# Fitting an antibody to a charged face of a START domain protein

A charged protein surface is already well served by water, and a binder has to pay for any water it displaces. The site here mixes aspartates and glutamates with arginines and a few nonpolar side chains, spread over helices and loops. It belongs to a coenzyme Q-binding protein COQ10 START domain-containing protein from Gammaproteobacteria.

Target sequence: MTAAPAVVIERMQVSRDDTRYTVAAAMTLDVPQRTAFRAATDYERLPEFNPSIVSSKRLSGRRLRSNIRLCVAFFCKQIEQVMRYGEQAPDTIAMQVVPGAGDLKDGHADWRFSADERGGTRLLFDAEIEPAFWVPPLIGPYLIARELRRQAQVTAESIERLADDYDKDDSTAD

Starting antibody Fv: VH: QITLKESGPTLVKPTQTLTLTCTVSGFSLTDYAVHWIRQPPGKALEWLGVIRVKGYTRYNAAFMSRLTITKDNSKNQVVLTMNNMDPVDTATYYCARSLRGSYAFDYWGQGTLVTVSS VL: DIQMTQSPSSLSASVGDRVTITCKASQDIYKYLAWYQQKPGKAPKLLIYDASTRHTGVPDRFSGSGYGTDFTFTISSLQPEDIATYFCQQGLYKPLTFGQGTKLEIK

Backbone model:
């Protein structure tokens, strides 16, 4: 049969316990692992390719200030946060909320990259976050999961578009 | 001067395999992705697939069981192979390159009409 | 798949008129919308990408606007050489998809 390496959302789970949200996702990217990792950690360029990221700025001490616009139905929230990040290229990104520095009380997010059998990348994402703002009751887990599934697709397409630029940098033949 | 040019047979019989070659000039296949797009007579354009700089391919699910795109960077050629042709596959076939960072097509080949009939 | 719906399907206008064509996406495609001109027997020509960015060499009378699902293409003062079919294309989600086209004629 044919190879059909589309972005595949293997798993997208969102749950809420009181004010804490847990997200677990698994997906396949159509780019090699090293390239995917480089694109995913080019934090200040991600707004160029992912319209949900309004701004992304490196700060001293391995910190990242980001401003993300999320719209669920007709309700939009601009979320500013500072995360401390750690990288083990080309395998993992770990991010931890800096308390008191934004719209999140607490949390962490972890990205794990591995090569798949087709020469692409399998990406695992796990996060637990607690917003510092009130979430309207009508904005429930299923609406959030629907939007996060859409954002995962946008993020994957953004990484793939950015990765083509990096593929140019790596090529010396032809 | 950037050019793309499609070449190959203009008539195929039902069940046969179509092979089209896109020859590019003025840019490197190591710098830009190339797509195949077709236009049935009087109908909208249909995206078939892409081959990216590092050779990774992605196909429209509607065609992926019978569609293969390959390339040879040193020959500046991108090849479309489409199995089991049917009269509904009659269309003008284009190759086009996309802008980096955007999937808008800034340069197109002239297109080649492929007719599928007995 | 993202459906792209254009209005109108055909249009007649006089030289010098302002012409407006709309394109609606079935899902949010942000800015990732392109406009093309296609003359009979010819390959499409890119006019606008990223909703509003004019491609190199495209005359100033061609413009685009919009974000999300609703997009507009405008010819500010129609010229005789603008007789063509115009169509939009979304460039965010694969398969990449195209509008059915708007045929523009001179009265």
């Amino acid at each position: 049969m044919t190879a059909a390496p589309a972005v595949v959302i293997e798993r997208m789970q969102v749950s809420r316990d009181d004010t804490r949200y847990t997200v677990a996702a698994a997906m396949t990217l159509d780019v090699p692992q090293r390239t995917a990792f480089r694109a995913a950690t080019d934090y200040e360029r991600l707004p160029e390719f992912n319209p949900s990221i309004v701004s992304s700025k490196r700060l001293s001490g391995r910190r990242l200030r980001s401003n993300i616009r999320l719209c669920v139905a007709f309700f939009c929230k601009q979320i500013e946060q500072v995360m401390r990040y750690g990288e083990q290229a080309p395998d993992t990104i770990a991010m931890q909320v800096v308390p008191g520095a934004g719209d999140l009380k607490d949390g962490h997010a972890d990205w794990r990259f591995s090569a798949d059998e087709r020469g692409g990348t399998r990406l695992l994402f796990d996060a637990e976050i607690e917003p510092a703002f009130w979430v309207p009751p009508l904005i429930g887990p299923y609406l959030i999961a629907r939007e996060l599934r859409r954002q995962a697709q946008v993020t994957a397409e953004s990484i793939e578009r950015l990765a083509d630029d990096y593929d140019k940098d790596d090529s010396t033949a032809d | 001067q950037i050019t793309l040019k499609e070449s190959g047979p203009t008539l195929v019989k039902p069940t046969q395999t179509l092979t089209l070659t896109c020859t590019v000039s003025g840019f490197s296949l190591t710098d830009y992705a190339v797509h195949w797009i077709r236009q049935p007579p009087g109908k909208a354009l249909e995206w078939l697939g892409v081959i990216r700089v590092k050779g990774y391919t992605r196909y429209n699910a509607a065609f992926m069981s019978r569609l293969t795109i390959t390339k040879d960077n040193s020959k500046n050629q991108v090849v479309l192979t489409m199995n089991n042709m049917d009269p509904v596959d009659t269309a003008t076939y284009y190759c086009a390159r996309s802008l980096r960072g955007s999937y808008a097509f800034d340069y197109w080949g002239q297109g080649t009409l492929v007719t599928v009939s007995s | 798949d993202i459906q792209m719906t254009q209005s109108p399907s055909s249009l007649s206008a006089s030289v010098g008129d302002r012409v407006t064509i709309t394109c609606k996406a079935s899902q949010d495609i942000y800015k990732y919308l392109a406009w093309y001109q296609q003359k009979p027997g010819k390959a499409p020509k890119l006019l606008i990408y990223d909703a509003s960015t004019r491609h190199t060499g495209v005359p100033d009378r061609f413009s685009g606007s919009g974000y999300g699902t609703d997009f507009t293409f405008t010819i500010s003062s129609l010229q005789p050489e603008d007789i063509a079919t115009y169509f939009c294309q979304q460039g965010l989600y694969k398969p990449l998809t195209f509008g059915q086209g708007t045929k523009l004629e001179i009265k």

All structures and binding outcomes here are computational predictions, and none has been measured. Antibody residues are marked HC (heavy chain) or LC (light chain), and unmarked residues are the target's. Numbering is sequential along each chain. Each variant is built on, and compared with, the best design so far, called the working design.

## 1. What happens with R to K at HC position 100 and K to A at LC position 94?

HC R100, in CDR-H3, forms a salt bridge with D165 and lies against K168. LC K94, in CDR-L3, pairs with E157 and E160. Together the changes are predicted to destabilize the complex severely, so the starting design stays. The variant has no reliable pose, and neither change can be singled out.

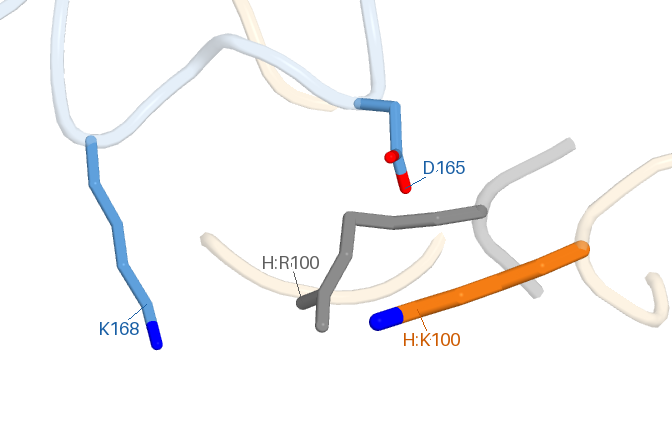
R to K at HC position 100 near target D165 and K168, with the old side chain gray, the new one orange and target residues blue. Each close-up shows one of several predicted models, with close polar atoms joined by dashes; the text follows the consensus of the predictions, so the two can differ.

## 2. What does K to M at LC position 94 do?

This time only the lysine that pairs with E157 and E160 is replaced. The predicted effect is positive, and LC M94 enters the working design.

Methionine only grazes those glutamates, while LC Y32 gains a hydrogen bond to the E48 backbone. The lysine's salt bridges appear dispensable, perhaps because they scarcely repay the cost of taking its charge out of water.

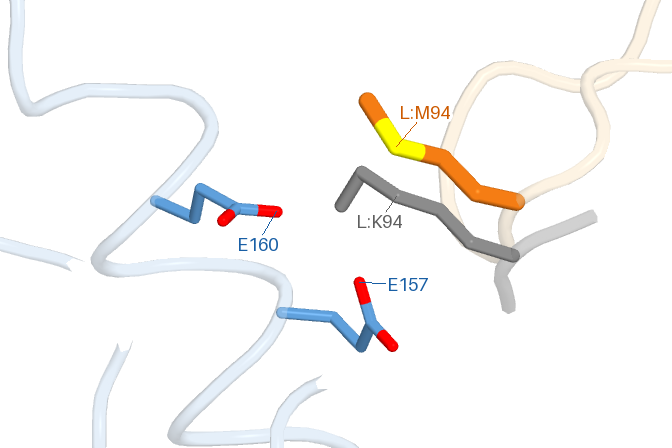
K to M at LC position 94, beside target E157 and E160.

## 3. How does Y to K at LC position 30 fare?

LC Y30, in CDR-L1, rests on P51 and V154 and hydrogen-bonds to R150. Lysine is strongly disfavored by the calculation and is dropped. No dependable pose emerges, but a flexible cation is probably a poor substitute for a ring on this nonpolar patch, especially beside an arginine.

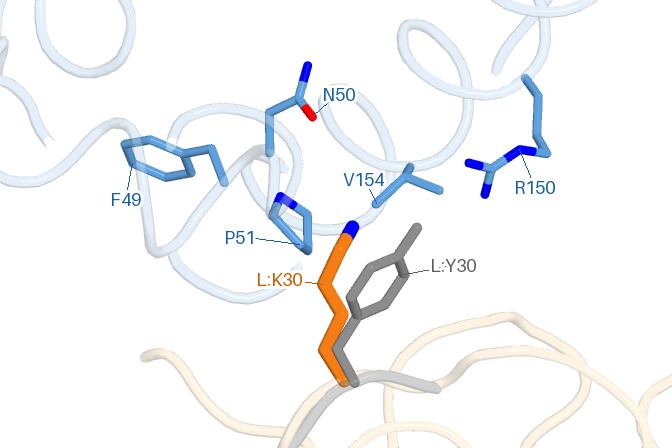
Y to K at LC position 30, overlaid on the earlier pose with target P51, R150 and V154.

## 4. What about A to N at HC position 33?

HC A33, in CDR-H1, makes only glancing contact with D164. The asparagine variant is much less likely to bind, by the model, and alanine stays. The model cannot place the antibody with confidence. Asparagine may bring a polar group into the interface without reaching a suitable partner.

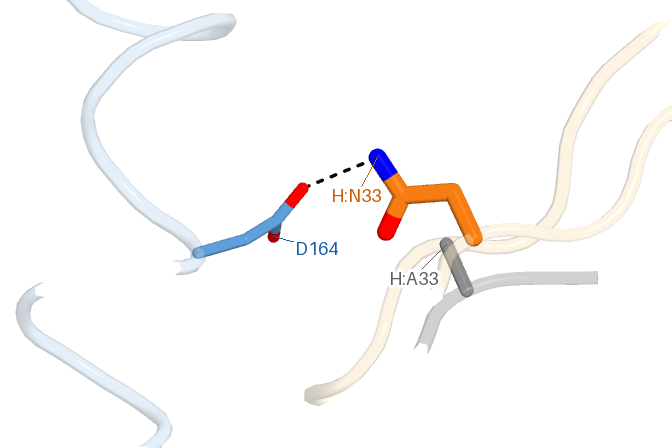
A to N at HC position 33, near target D164.

## 5. What follows from T to V at HC position 57?

HC T57, in CDR-H2, just brushes A4 and D30. Valine is predicted to be tolerated, with no clear gain, so the working design keeps threonine. The valine sits against A3, while HC R100 loses a hydrogen bond to the D164 backbone. These small differences may cancel.

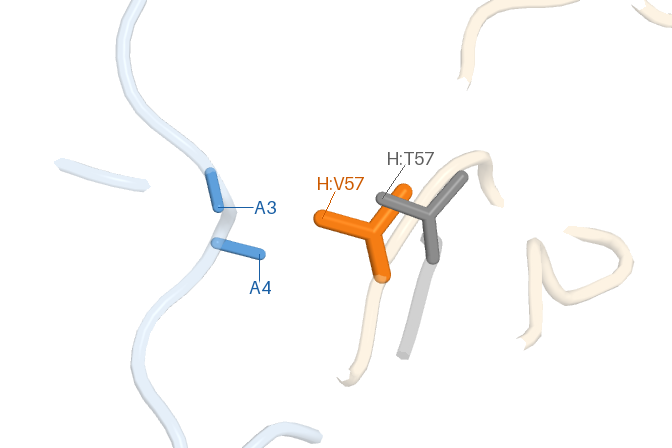
T to V at HC position 57, with target A3 and A4.

## 6. What is the effect of R to Q at HC position 100?

In the working design, HC R100 forms a salt bridge with D165, touches K168 and hydrogen-bonds to the D164 backbone. Glutamine is predicted to be highly damaging and is set aside. With no trustworthy pose, the reason is uncertain, but losing a positive charge near these aspartates is a plausible cost.

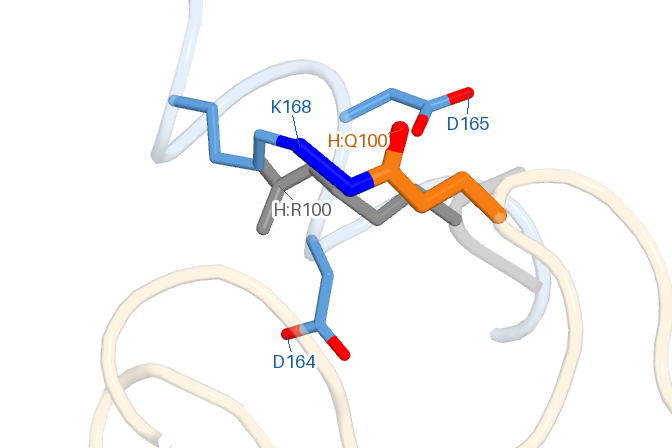
R to Q at HC position 100, among target D164, D165 and K168.

## 7. How does A to R at HC position 33 turn out?

The small alanine at the edge of D164 now gives way to a long, charged side chain. This change is predicted to stabilize the complex and is carried forward.

HC R33 forms a salt bridge with D164 and a hydrogen bond to the R161 backbone, and HC R52 gains a salt bridge with E160. Arginine seems to supply the reach and charge that asparagine lacks.

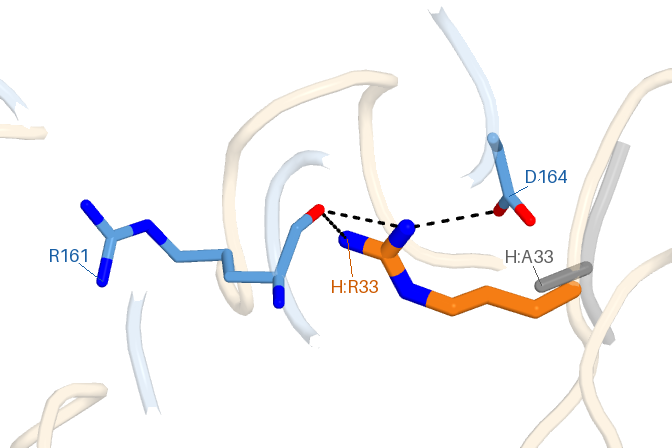
A to R at HC position 33, with target R161 and D164.

## 8. What comes of Y to R at HC position 56 with R to K at HC position 100?

HC Y56, in CDR-H2, lies against V31, P32 and G119 and hydrogen-bonds to the G119 backbone. HC R100 engages D164 and D165 but sits near the like charge of K168. The pair is favored by the calculation, and both changes join the working design.

HC R56 forms a salt bridge with D30 and hydrogen-bonds to the backbones of D30, R118 and G119. HC K100 has no lasting contact, and the salt bridges from HC D31 to K168 and HC R33 to D164 disappear. The new arginine's network may outweigh these losses while lysine preserves the charge of CDR-H3, but this variant cannot separate their contributions.

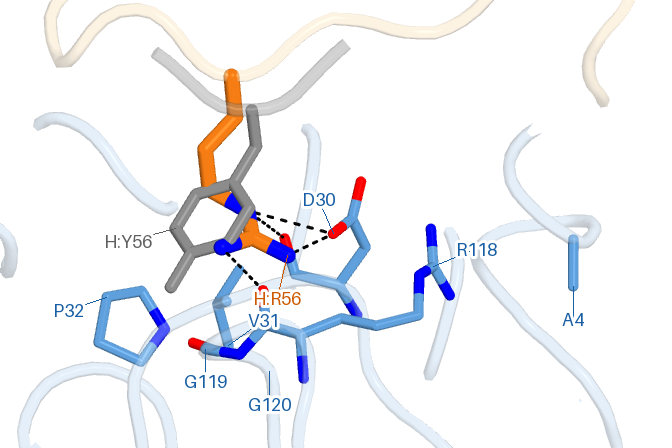
Y to R at HC position 56, near target D30, V31, P32, R118 and G119.

## 9. What about R to D at HC position 56 with G to S at HC position 101?

HC R56 links D30 with the loop at R118 and G119, and the backbone of HC G101, in CDR-H3, hydrogen-bonds to R161. The predicted effect is strongly negative, and neither change is kept. The variant finds no convincing pose. Aspartate could repel D30, serine could strain the antibody loop, or both.

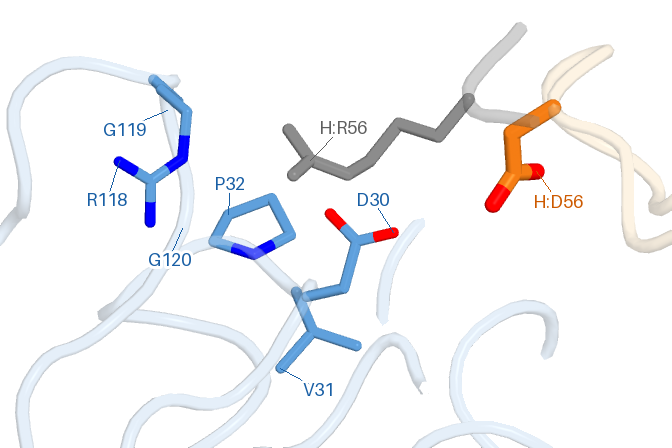
R to D at HC position 56, beside target D30, R118 and G119.

## 10. What does R to D at HC position 33 do?

HC R33 still hydrogen-bonds to the R161 backbone. Aspartate is predicted to destabilize the complex greatly, so arginine remains. The binding geometry is unresolved, but a short carboxylate cannot donate that hydrogen bond and is probably repelled by E160 and D164.

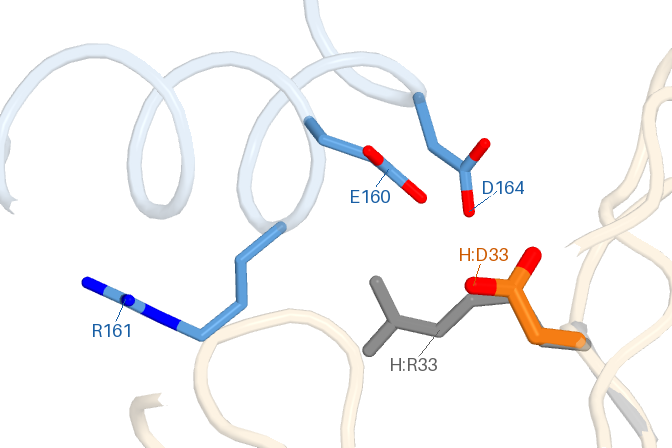
R to D at HC position 33, overlaid on the earlier pose with target E160, R161 and D164.

## 11. How does R to F at HC position 58 fare?

HC R58, in CDR-H2, forms salt bridges with E157 and E160. By the model, the phenylalanine variant is far less likely to bind, and it is discarded. It yields no reliable pose. A nonpolar ring presumably leaves these glutamates short of a partner, especially with LC K94 already gone.

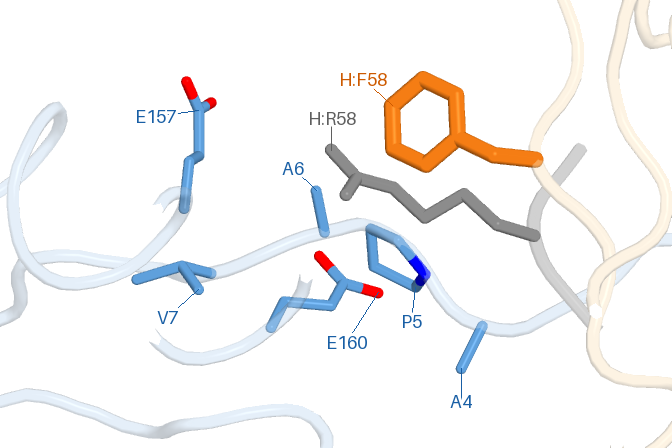
R to F at HC position 58, near target E157 and E160.

## 12. What happens with Y to Q at LC position 30 and M to Y at LC position 94?

LC Y30 covers P51 and V154 and bonds to R150, while LC M94 lightly contacts E157 and E160. The calculation heavily disfavors the combination, and the working design stands. No clear pose shows why. Glutamine may cover the nonpolar patch poorly, or the new tyrosine may crowd the glutamates.

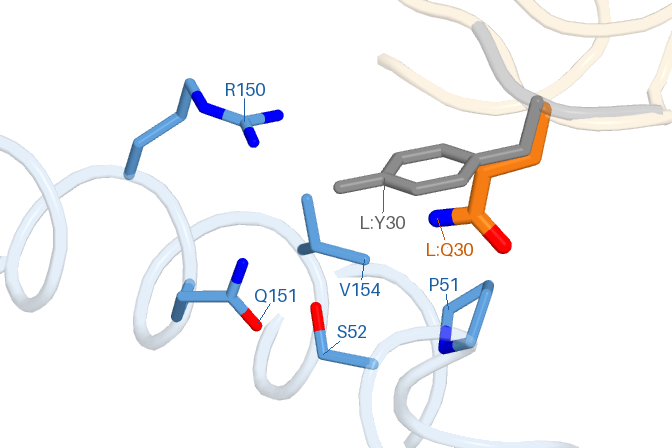
Y to Q at LC position 30, overlaid on the earlier pose with target P51, R150 and V154.

## 13. What follows from R to S at HC position 52 with D to E at LC position 28?

HC R52, in CDR-H2, forms salt bridges with D30 and E160 and hydrogen-bonds to the D30 backbone. LC D28, in CDR-L1, scarcely reaches R150. These changes are predicted to be very damaging and are left behind. The antibody's placement becomes uncertain. Losing the well-connected arginine is the likelier cause, though neither change is tested alone.

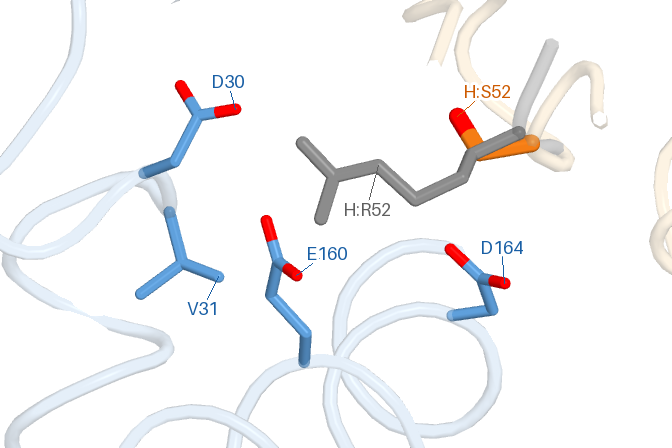
R to S at HC position 52, with target D30, V31, E160 and D164.

## 14. What is the effect of R to N at HC position 56 with Y to F at LC position 30?

HC R56 engages D30, R118 and G119, and LC Y30 contacts P51, V154 and R150. The predicted effect is large and negative, so neither change is adopted.

HC N56 retains only a hydrogen bond to the D30 backbone. LC F30 still rests on P51 and V154 but loses the bond to R150. HC R52 also loses its bonds to D30. In return, HC R33 regains its salt bridge with D164, and HC R52 and HC K54 bond to the backbones of E160 and D167, respectively. These gains apparently fall short, though either change could be responsible.

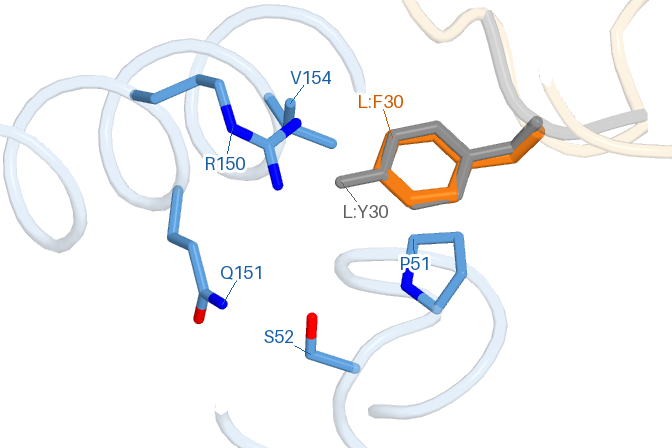
Y to F at LC position 30, near target P51, R150 and V154.

## What this target wants from a binder

The best design overall carries A to R at HC position 33, Y to R at HC position 56, R to K at HC position 100 and K to M at LC position 94. The calculation favors it far above the start and models its interface confidently.

Final design: VH: QITLKESGPTLVKPTQTLTLTCTVSGFSLTDYRVHWIRQPPGKALEWLGVIRVKGRTRYNAAFMSRLTITKDNSKNQVVLTMNNMDPVDTATYYCARSLKGSYAFDYWGQGTLVTVSS VL: DIQMTQSPSSLSASVGDRVTITCKASQDIYKYLAWYQQKPGKAPKLLIYDASTRHTGVPDRFSGSGYGTDFTFTISSLQPEDIATYFCQQGLYMPLTFGQGTKLEIK

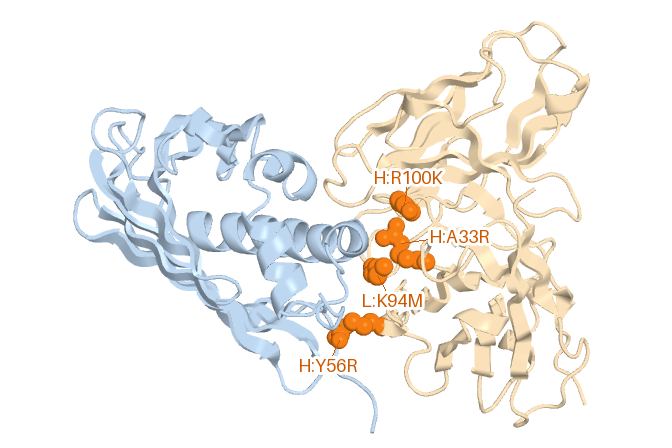
The final complex, with the target pale blue, the antibody pale orange and side chains that differ from the start as orange spheres.

The predictions favor long, positive hydrogen-bond donors on the heavy chain. Arginines at HC positions 52, 56 and 58 together engage D30, E157 and E160, while HC R33 reaches the R161 backbone. HC position 100 seems to prefer a positive charge even without a steady contact.

On the light chain, they favor tyrosine at position 30, covering P51 and V154 while bonding to R150, and methionine over lysine at position 94. LC L92 and LC Y93 also meet V154, and LC Y32 and HC Y103 lie against R161, though no variant tests them.

By the model, the things to avoid are acidic or short polar replacements for the heavy-chain arginines, a nonpolar ring at HC position 58, and lysine at LC position 30. Positive charge is predicted to help only at particular positions, even on a surface with this many acids.